# Designing a nanobody against a RelE/ParE family toxin

A protein surface rich in charged and polar side chains poses a problem for any binder: water already serves those groups well, and covering them means offering suitable partners in exchange. The target here, a type II toxin-antitoxin system RelE/ParE family toxin from Bacteria candidate phyla, presents such a surface along its helices and neighboring strands.

Target sequence: MMKVSADKRIEQFLGKLPKEDKARVNRTVQFFKDKGFLLDERYLKKLTKSIWELRPGRVRLLFGVVNDEAVVVNGFIKKTQKTPKKEIDLALNRIKKYL

Starting nanobody: QVQLQESGGGLEQPGGSLRLSCATSGVTGSIIMMGWYRQAPGKQRELVATFFNPDDADYADFVEGRFTISRDNAKNTVYLQMNGLRPEDTAVYYCHALLFDYRTRRFTDYWGQGTQVTVSS

In silico complex, binder last:
Amino acid sequence: MMKVSADKRIEQFLGKLPKEDKARVNRTVQFFKDKGFLLDERYLKKLTKSIWELRPGRVRLLFGVVNDEAVVVNGFIKKTQKTPKKEIDLALNRIKKYL
Amino acid sequence: QVQLQESGGGLEQPGGSLRLSCATSGVTGSIIMMGWYRQAPGKQRELVATFFNPDDADYADFVEGRFTISRDNAKNTVYLQMNGLRPEDTAVYYCHALLFDYRTRRFTDYWGQGTQVTVSS
């Protein structure tokens, strides 16, 4: 199974989610842990060379891979169809601490 | 800390039924998925059924409506009712929990010891 962890800021984000959004996050993370990068594009999208997106309902979780572990470094509620560049850039900056 | 203990496996005839039980203890945190996986000899472990809320469970396609997952909160026990058993259902069945551990910030898997289900041919 894939290993998945979160930056401290993501813990706070997850903790504030409504119950149904938390459930969708857990379900989608379980699917990713089971399927890895074979997971369907409804749930998993590659955004850049190094940043991926999990798509649990209206929630978006951006992660990079470090030592065979997916480290979630940004999370937000979807407001547009495209992931804003600012969210991608934030994930790129944050993942540097884990390299 | 989290402990999962399965029971209820055994030998059955095709078309028969079994009910698997998973007693749970030591669960902490606010986000929980519970479910069942199985592993046949020489195969990878595969999801059978999982839920956050039992009323909205996810089942693998091979279940084909034959299995039902449920929970008794008073007993801290998760069940898998298995009906219409087939020889291909022969496997070790594992209880599984997925938690977000707030101390480590990991999505951590917990497993039971497994219980053998054998369906004769």
């Amino acid at each position: 199974m894939m290993k998945v962890s979160a930056d401290k800021r993501i813990e706070q984000f997850l903790g504030k989610l409504p119950k149904e959004d938390k459930a969708r996050v857990n379900r989608t993370v379980q699917f990713f842990k089971d399927k890895g990068f074979l997971l369907d594009e409804r749930y998993l999208k590659k955004l850049t060379k190094s940043i991926w997106e999990l798509r649990p309902g209206r929630v978006r979780l951006l992660f990079g891979v470090v030592n065979d572990e997916a480290v979630v470094v940004n999370g937000f509620i979807k407001k547009t169809q495209k992931t804003p560049k600012k969210e991608i850039d934030l994930a790129l900056n944050r993942i540097k601490k884990y390299l | 800390q989290v402990q999962l203990q399965e029971s209820g496996g055994g030998l059955e005839q095709p078309g028969g039924s079994l009910r698997l039980s998973c007693a749970t203890s030591g669960v902490t945190g606010s986000i929980i998925m519970m479910g069942w996986y199985r592993q046949a000899p020489g195969k990878q472990r595969e999801l059978v059924a999982t839920f956050f809320n039992p009323d909205d469970a996810d089942y693998a396609d091979f279940v084909e409506g034959r299995f039902t997952i449920s929970r008794d909160n008073a007993k801290n026990t998760v069940y898998l009712q298995m009906n219409g058993l087939r020889p291909e259902d022969t496997a070790v069945y594992y209880c599984h929990a997925l938690l977000f551990d707030y101390r480590t910030r990991r999505f951590t898997d917990y497993w039971g010891q497994g219980t053998q289900v054998t369906v004769s041919s």

All structures and outcomes here are computational predictions rather than measured results. Residues are numbered sequentially along each chain, not by an antibody scheme. Every edit is in the nanobody, and each variant is compared with the parent, the best design up to that point.

1. The variant with S to L at position 30 and F to Y at position 52 ranks far worse. In CDR1, L30 reaches target L14, which serine did not. In CDR2, however, F52 lay against target K19 and A23, and Y52 finds no lasting partner. The nanobody shifts, and its framework Y37 loses target M1 and D34.

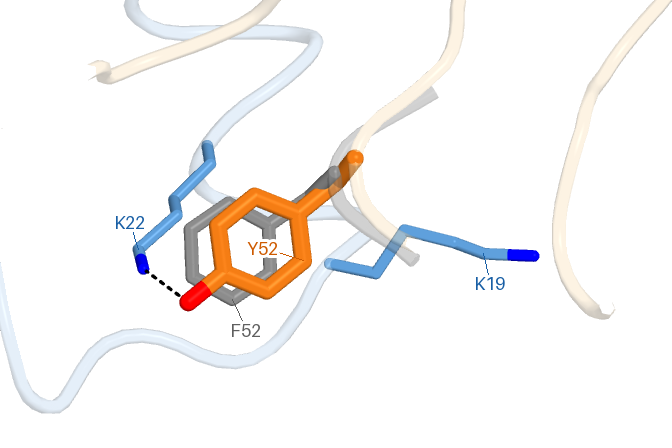
F to Y at position 52 near target K19 and K22, with the old binder laid onto the new pose; old side chains are gray, new ones orange and target residues blue. In every panel, a dashed line is a polar contact in that particular model; only those that persist from model to model count as bonds in the text.

2. Combining F to Y at position 52, D to E at 56, L to R at 98 and D to S at 109 brings a large predicted loss. No reliable pose emerges. The parent's L98 and D109 both meet target K33, so adding a positive charge while removing a negative one plausibly hurts.

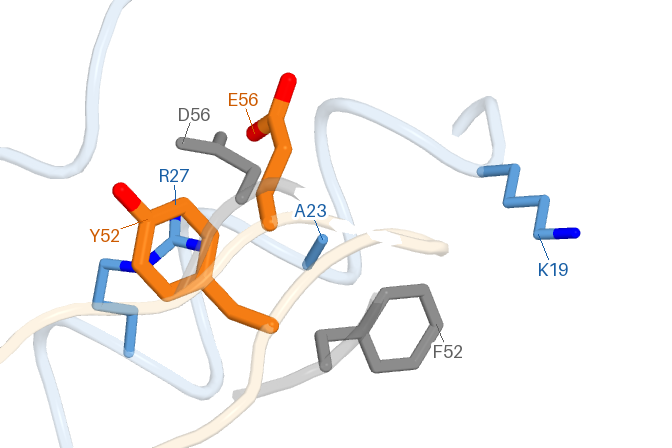
F to Y at 52 and D to E at 56, laid onto the parent's pose, with target K19, A23 and R27.

3. With I to L at position 31, I to F at 32, D to R at 56 and F to T at 100, predicted binding is much weaker. The binder's placement is uncertain. D56 paired with target R27, which arginine could repel, and threonine lacks the ring that covered target A6 and E11.

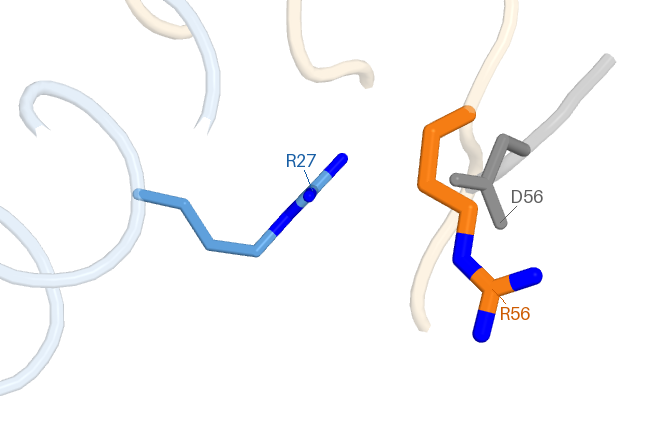
D to R at 56, laid onto the parent's pose, with target R27.

4. The pairing of D to S at position 56 and D to E at 58 is disfavored by the calculation. Both CDR2 aspartates formed salt bridges with target R27. E58 keeps its bridge, but S56 makes no stable contact, and the binder's F52 moves from target K19 and A23 to R27.

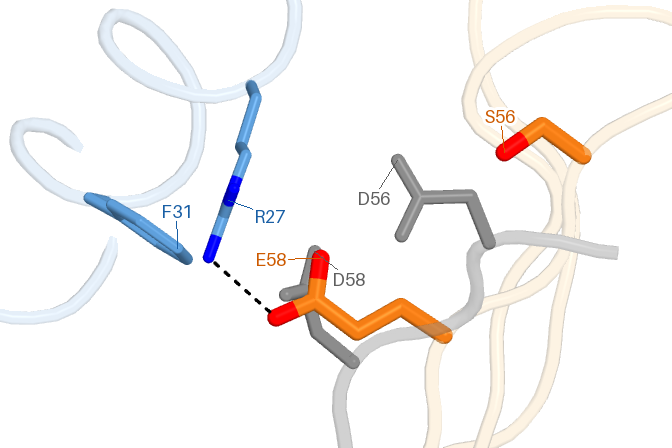
D to E at 58 and D to S at 56, with target R27 and F31.

5. A variant carrying S to T at position 30, T to I at 50, D to N at 56 and Y to E at 102 comes out far behind in the prediction. It has no dependable pose. Isoleucine cannot reproduce T50's hydrogen bond to target Q30, asparagine lacks the charge for target R27, and E102 may repel target E11.

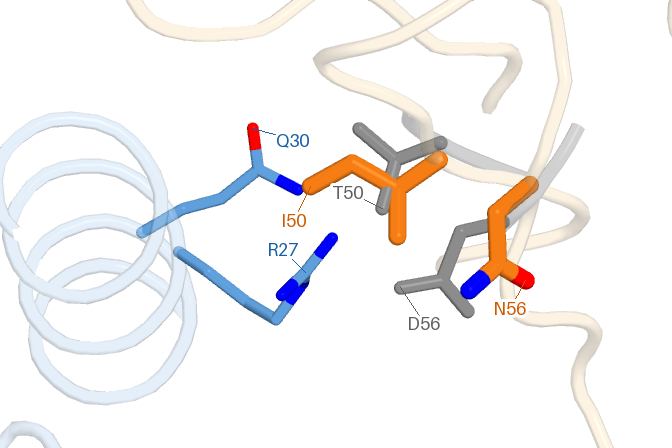
D to N at 56 and T to I at 50, laid onto the parent's pose, with target R27 and Q30.

6. Together, S to L at position 30, I to L at 32, F to Y at 52 and Y to S at 102 give a predicted gain, and this variant becomes the parent. The pose shifts. L30 newly rests on target E11 and L14. Where I32 only grazed target N26, L32 hydrogen-bonds to it through the backbone and fits against both N26 and V29.

Y52 moves to target N26, R27 and Q30, hydrogen-bonding to the last, while the binder's P54 takes over K19 and A23. In CDR3, S102 replaces tyrosine's packing on target E11 with a hydrogen bond. Since the edits at 30 and 52 ranked far worse by themselves in variant 1, the difference lies with 32, 102 or both.

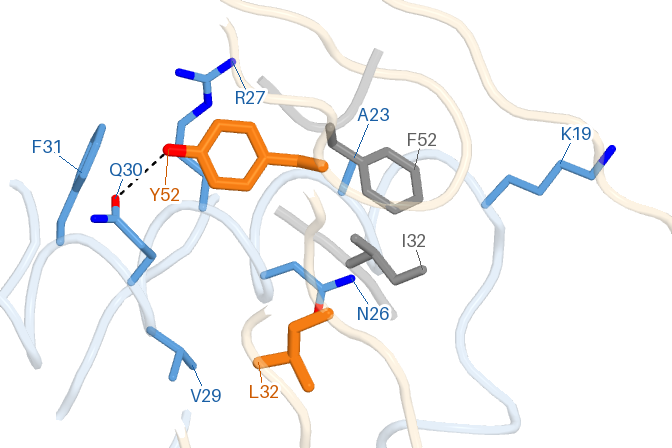
F to Y at 52 and I to L at 32, with target residues including N26, R27, V29 and Q30.

7. Introducing N to R at position 53, D to E at 58, F to I at 100 and D to S at 109 is strongly disfavored by the calculation. The complex cannot be modelled with confidence. R53 adds positive charge near a lysine- and arginine-rich target helix, and S109 gives up the charge that paired with target K33; either may contribute.

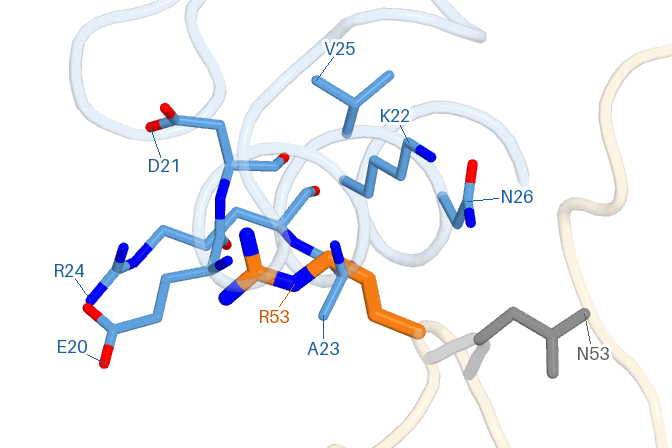
N to R at 53, laid onto the parent's pose, with target E20 through N26.

8. The set L to K at position 30, D to T at 58, F to D at 100 and F to L at 107 ranks much worse. No trustworthy pose results. In the parent, F107 of CDR3 nestles among target V4, S5, A6, L14 and V29, a largely nonpolar space that leucine may underfill. D100 also brings an acid to a position facing target E11.

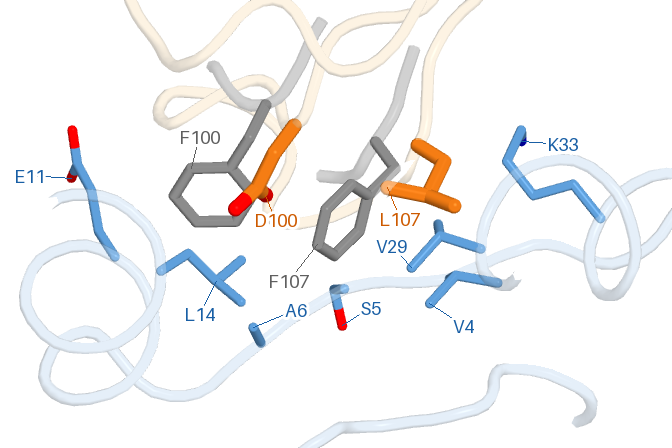
F to L at 107 and F to D at 100, laid onto the parent's pose, with target residues including V4, A6, E11, L14 and V29.

9. For F to P at position 100 with S to D at 102, the predicted loss is large. Proline still touches target E11 but no longer covers A6. D102 loses serine's hydrogen bond to E11, perhaps because the carboxylates repel. Farther away, the binder's Y52 parts from target Q30.

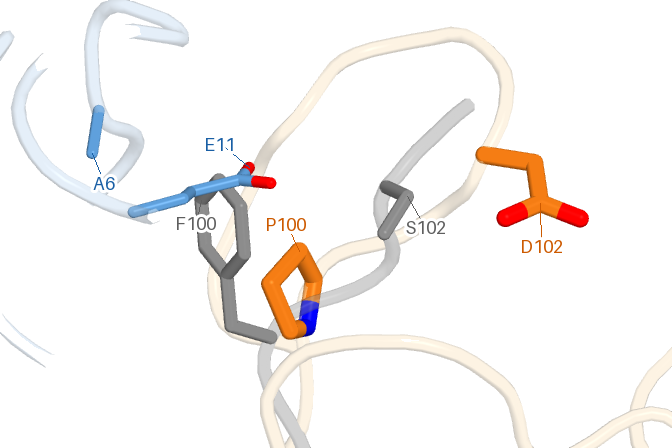
F to P at 100 and S to D at 102, with target A6 and E11.

10. Changing L to I at position 32 and L to N at 98 leaves the variant far behind in the prediction. I32 merely brushes target N26 and misses V29. N98 hydrogen-bonds to target Q30 but surrenders leucine's packing on Q30 and K33, and the pose moves. Nonpolar fit seems worth more here than the new bond.

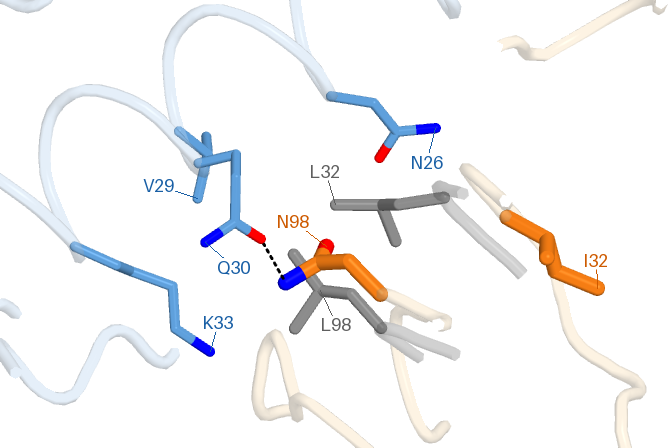
L to N at 98 and L to I at 32, with target N26, V29, Q30 and K33.

11. With N to S at position 53 and F to L at 100, predicted binding is far weaker. S53 lacks the backbone hydrogen bond that N53 made to target N26. L100 still meets target A6 and E11, so its contacts do not explain the drop. Elsewhere, the binder's L32 loses target V29 and its Y52 loses Q30.

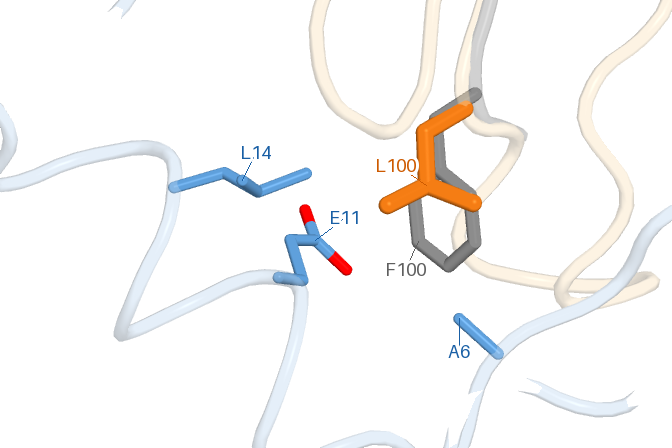
F to L at 100, with target A6, E11 and L14.

12. The variant with M to T at position 33 and D to S at 56 comes out ahead in the prediction and is the new parent. In CDR1, M33 simply leaned on target Q30; the smaller, polar T33 hydrogen-bonds to it and packs against N26, while the binder's Y52 releases Q30. S56 gives up a salt bridge to target R27 and only skims A23, but the binder's D58 still pairs with R27. The contacts point to T33 as the useful edit, though it is never tested alone.

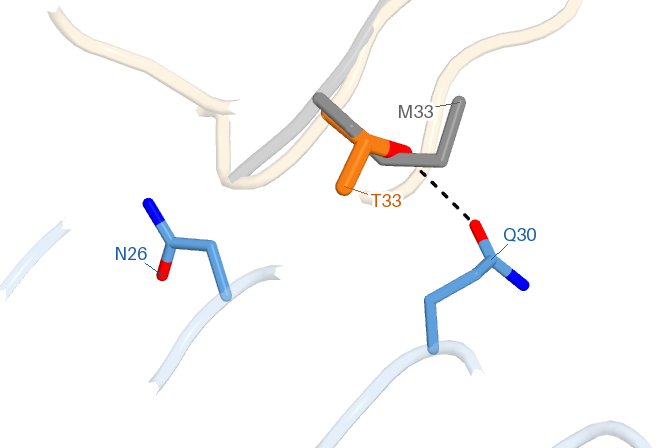
M to T at 33, with target N26 and Q30.

13. Making G to R at position 29 and L to D at 98 produces a large predicted loss. The binding pose is unresolved. L98 lay across target V29, Q30 and K33, where a carboxylate may be costly to bury despite the nearby lysine. Replacing glycine could also constrain CDR1.

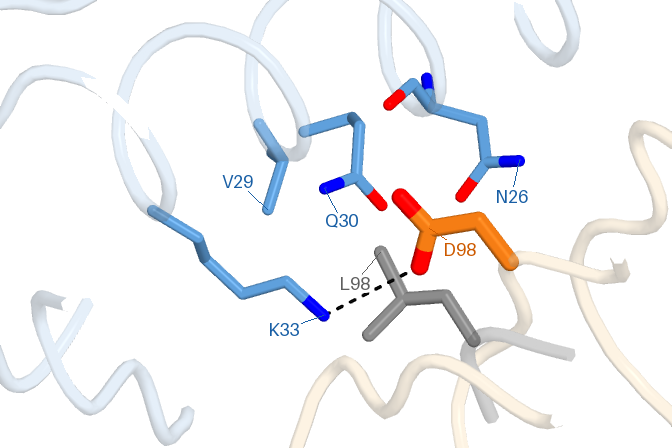
L to D at 98, with target N26, V29, Q30 and K33.

14. With L to I at position 32, Y to R at 52, D to P at 58 and S to D at 102, the design ranks far worse. No convincing pose appears. Target R27 is offered another arginine in place of tyrosine and loses its acidic partner at 58, a likely electrostatic penalty alongside the other edits.

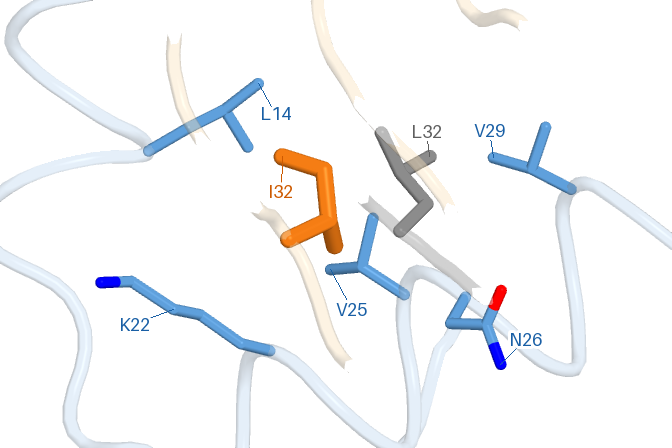
L to I at 32, with target L14, K22, V25, N26 and V29.

15. Combining L to Y at position 32 with T to K at 33 is strongly disfavored by the calculation. The new lysine preserves the hydrogen bond to target Q30, but Y32 hardly reaches target N26 and loses V29. The binder's I31 now lies on target K22, V25 and N26, suggesting that CDR1 rearranges around the larger residues.

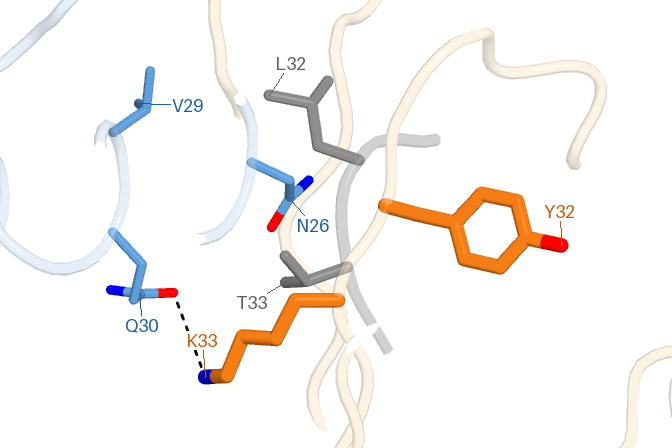
T to K at 33 and L to Y at 32, with target N26, V29 and Q30.

16. Applying I to Q at position 31, L to F at 32, T to E at 33 and D to E at 109 makes predicted binding much weaker. Q31 gains target K22, but F32 loses leucine's hold on N26 and V29, and E33 loses threonine's bond to Q30. The longer E109 hydrogen-bonds to target Q30, yet forfeits the K33 salt bridge and approaches the like-charged D34.

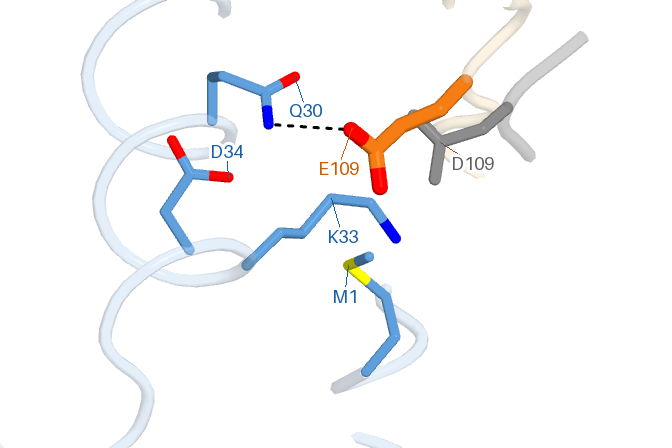
D to E at 109, with target M1, Q30, K33 and D34.

17. The variant with Y to Q at position 52 and F to N at 100 falls far behind in the prediction. Q52 exchanges packing on target R27 for hydrogen bonds to N26 and the A23 backbone. N100 leaves target A6 and E11, the pose shifts, and the binder's L30 loses target E11 and L14. The new polar contacts apparently cannot repay the lost packing.

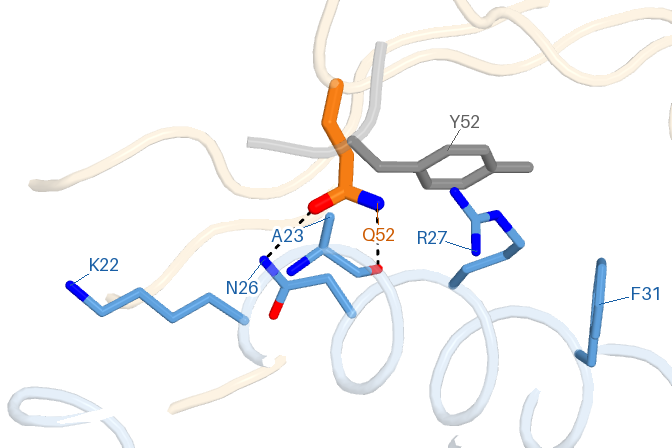
Y to Q at 52, with target K22, A23, N26, R27 and F31.

18. Pairing L to V at position 32 with P to V at 54 leads to a large predicted loss. V32 keeps the backbone bond to target N26 but no longer reaches V29. P54 sat against target K19, K22 and A23, whereas valine just grazes K19; proline's rigidity may help hold CDR2 in place.

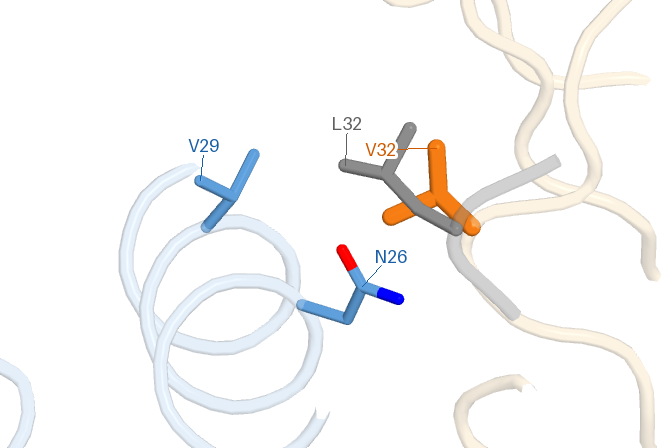
L to V at 32, with target N26 and V29.

19. The combination of L to T at position 98, S to N at 102, R to K at 105 and D to Y at 109 ranks far worse. Its pose is too uncertain to interpret. The edits alter CDR3 residues that engaged target V29, E11, A6 and K33, and the blame cannot be divided among them.

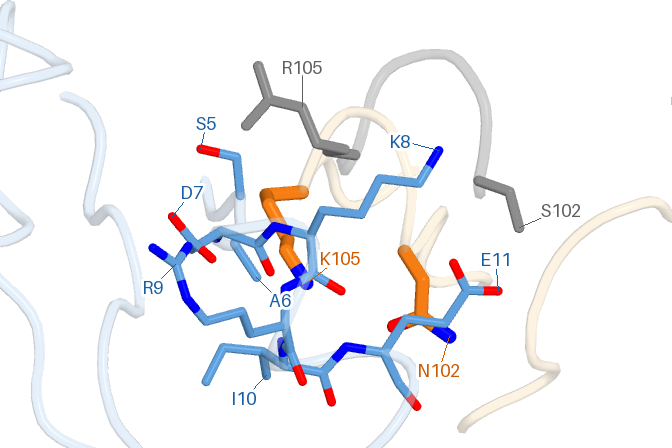
R to K at 105 and S to N at 102, laid onto the parent's pose, with target S5 through E11.

The best design is variant 12, which carries L30, L32, T33, Y52, S56 and S102. Its modelled interface is confident, and its predicted binding is far stronger than that of the starting nanobody.

Final sequence: QVQLQESGGGLEQPGGSLRLSCATSGVTGLILTMGWYRQAPGKQRELVATFYNPDSADYADFVEGRFTISRDNAKNTVYLQMNGLRPEDTAVYYCHALLFDSRTRRFTDYWGQGTQVTVSS

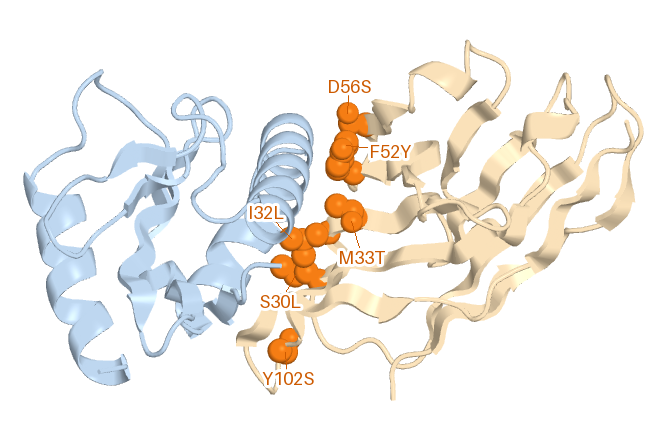
The final complex, with the target pale blue, the binder pale orange and side chains that differ from the start as orange spheres.

Every variant combines edits, so preferences at single positions remain inferences. The predictions favor a nonpolar center: binder L30 on target L14, L32 and L98 on target V29, F100 over target A6 and E11, and F107 among target V4, L14 and V29. CDR2 adds Y52 against target R27 and P54 against K19, K22 and A23.

Around this center, the calculations favor small hydroxyl side chains, T33 for target Q30 and S102 for target E11, and aspartates at 58 and 109 for target R27 and K33. The binder's R106 pairs with target E69. Backbone hydrogen bonds join binder R105 and F107 to the target strand at A6 and V4, and binder L32 and N53 to target N26.

The predictions argue against beta-branched or aromatic substitutes for L32, polar or charged residues at 98, replacing the ring at 100, and placing acids beside target E11 or bases beside target R27 and K33.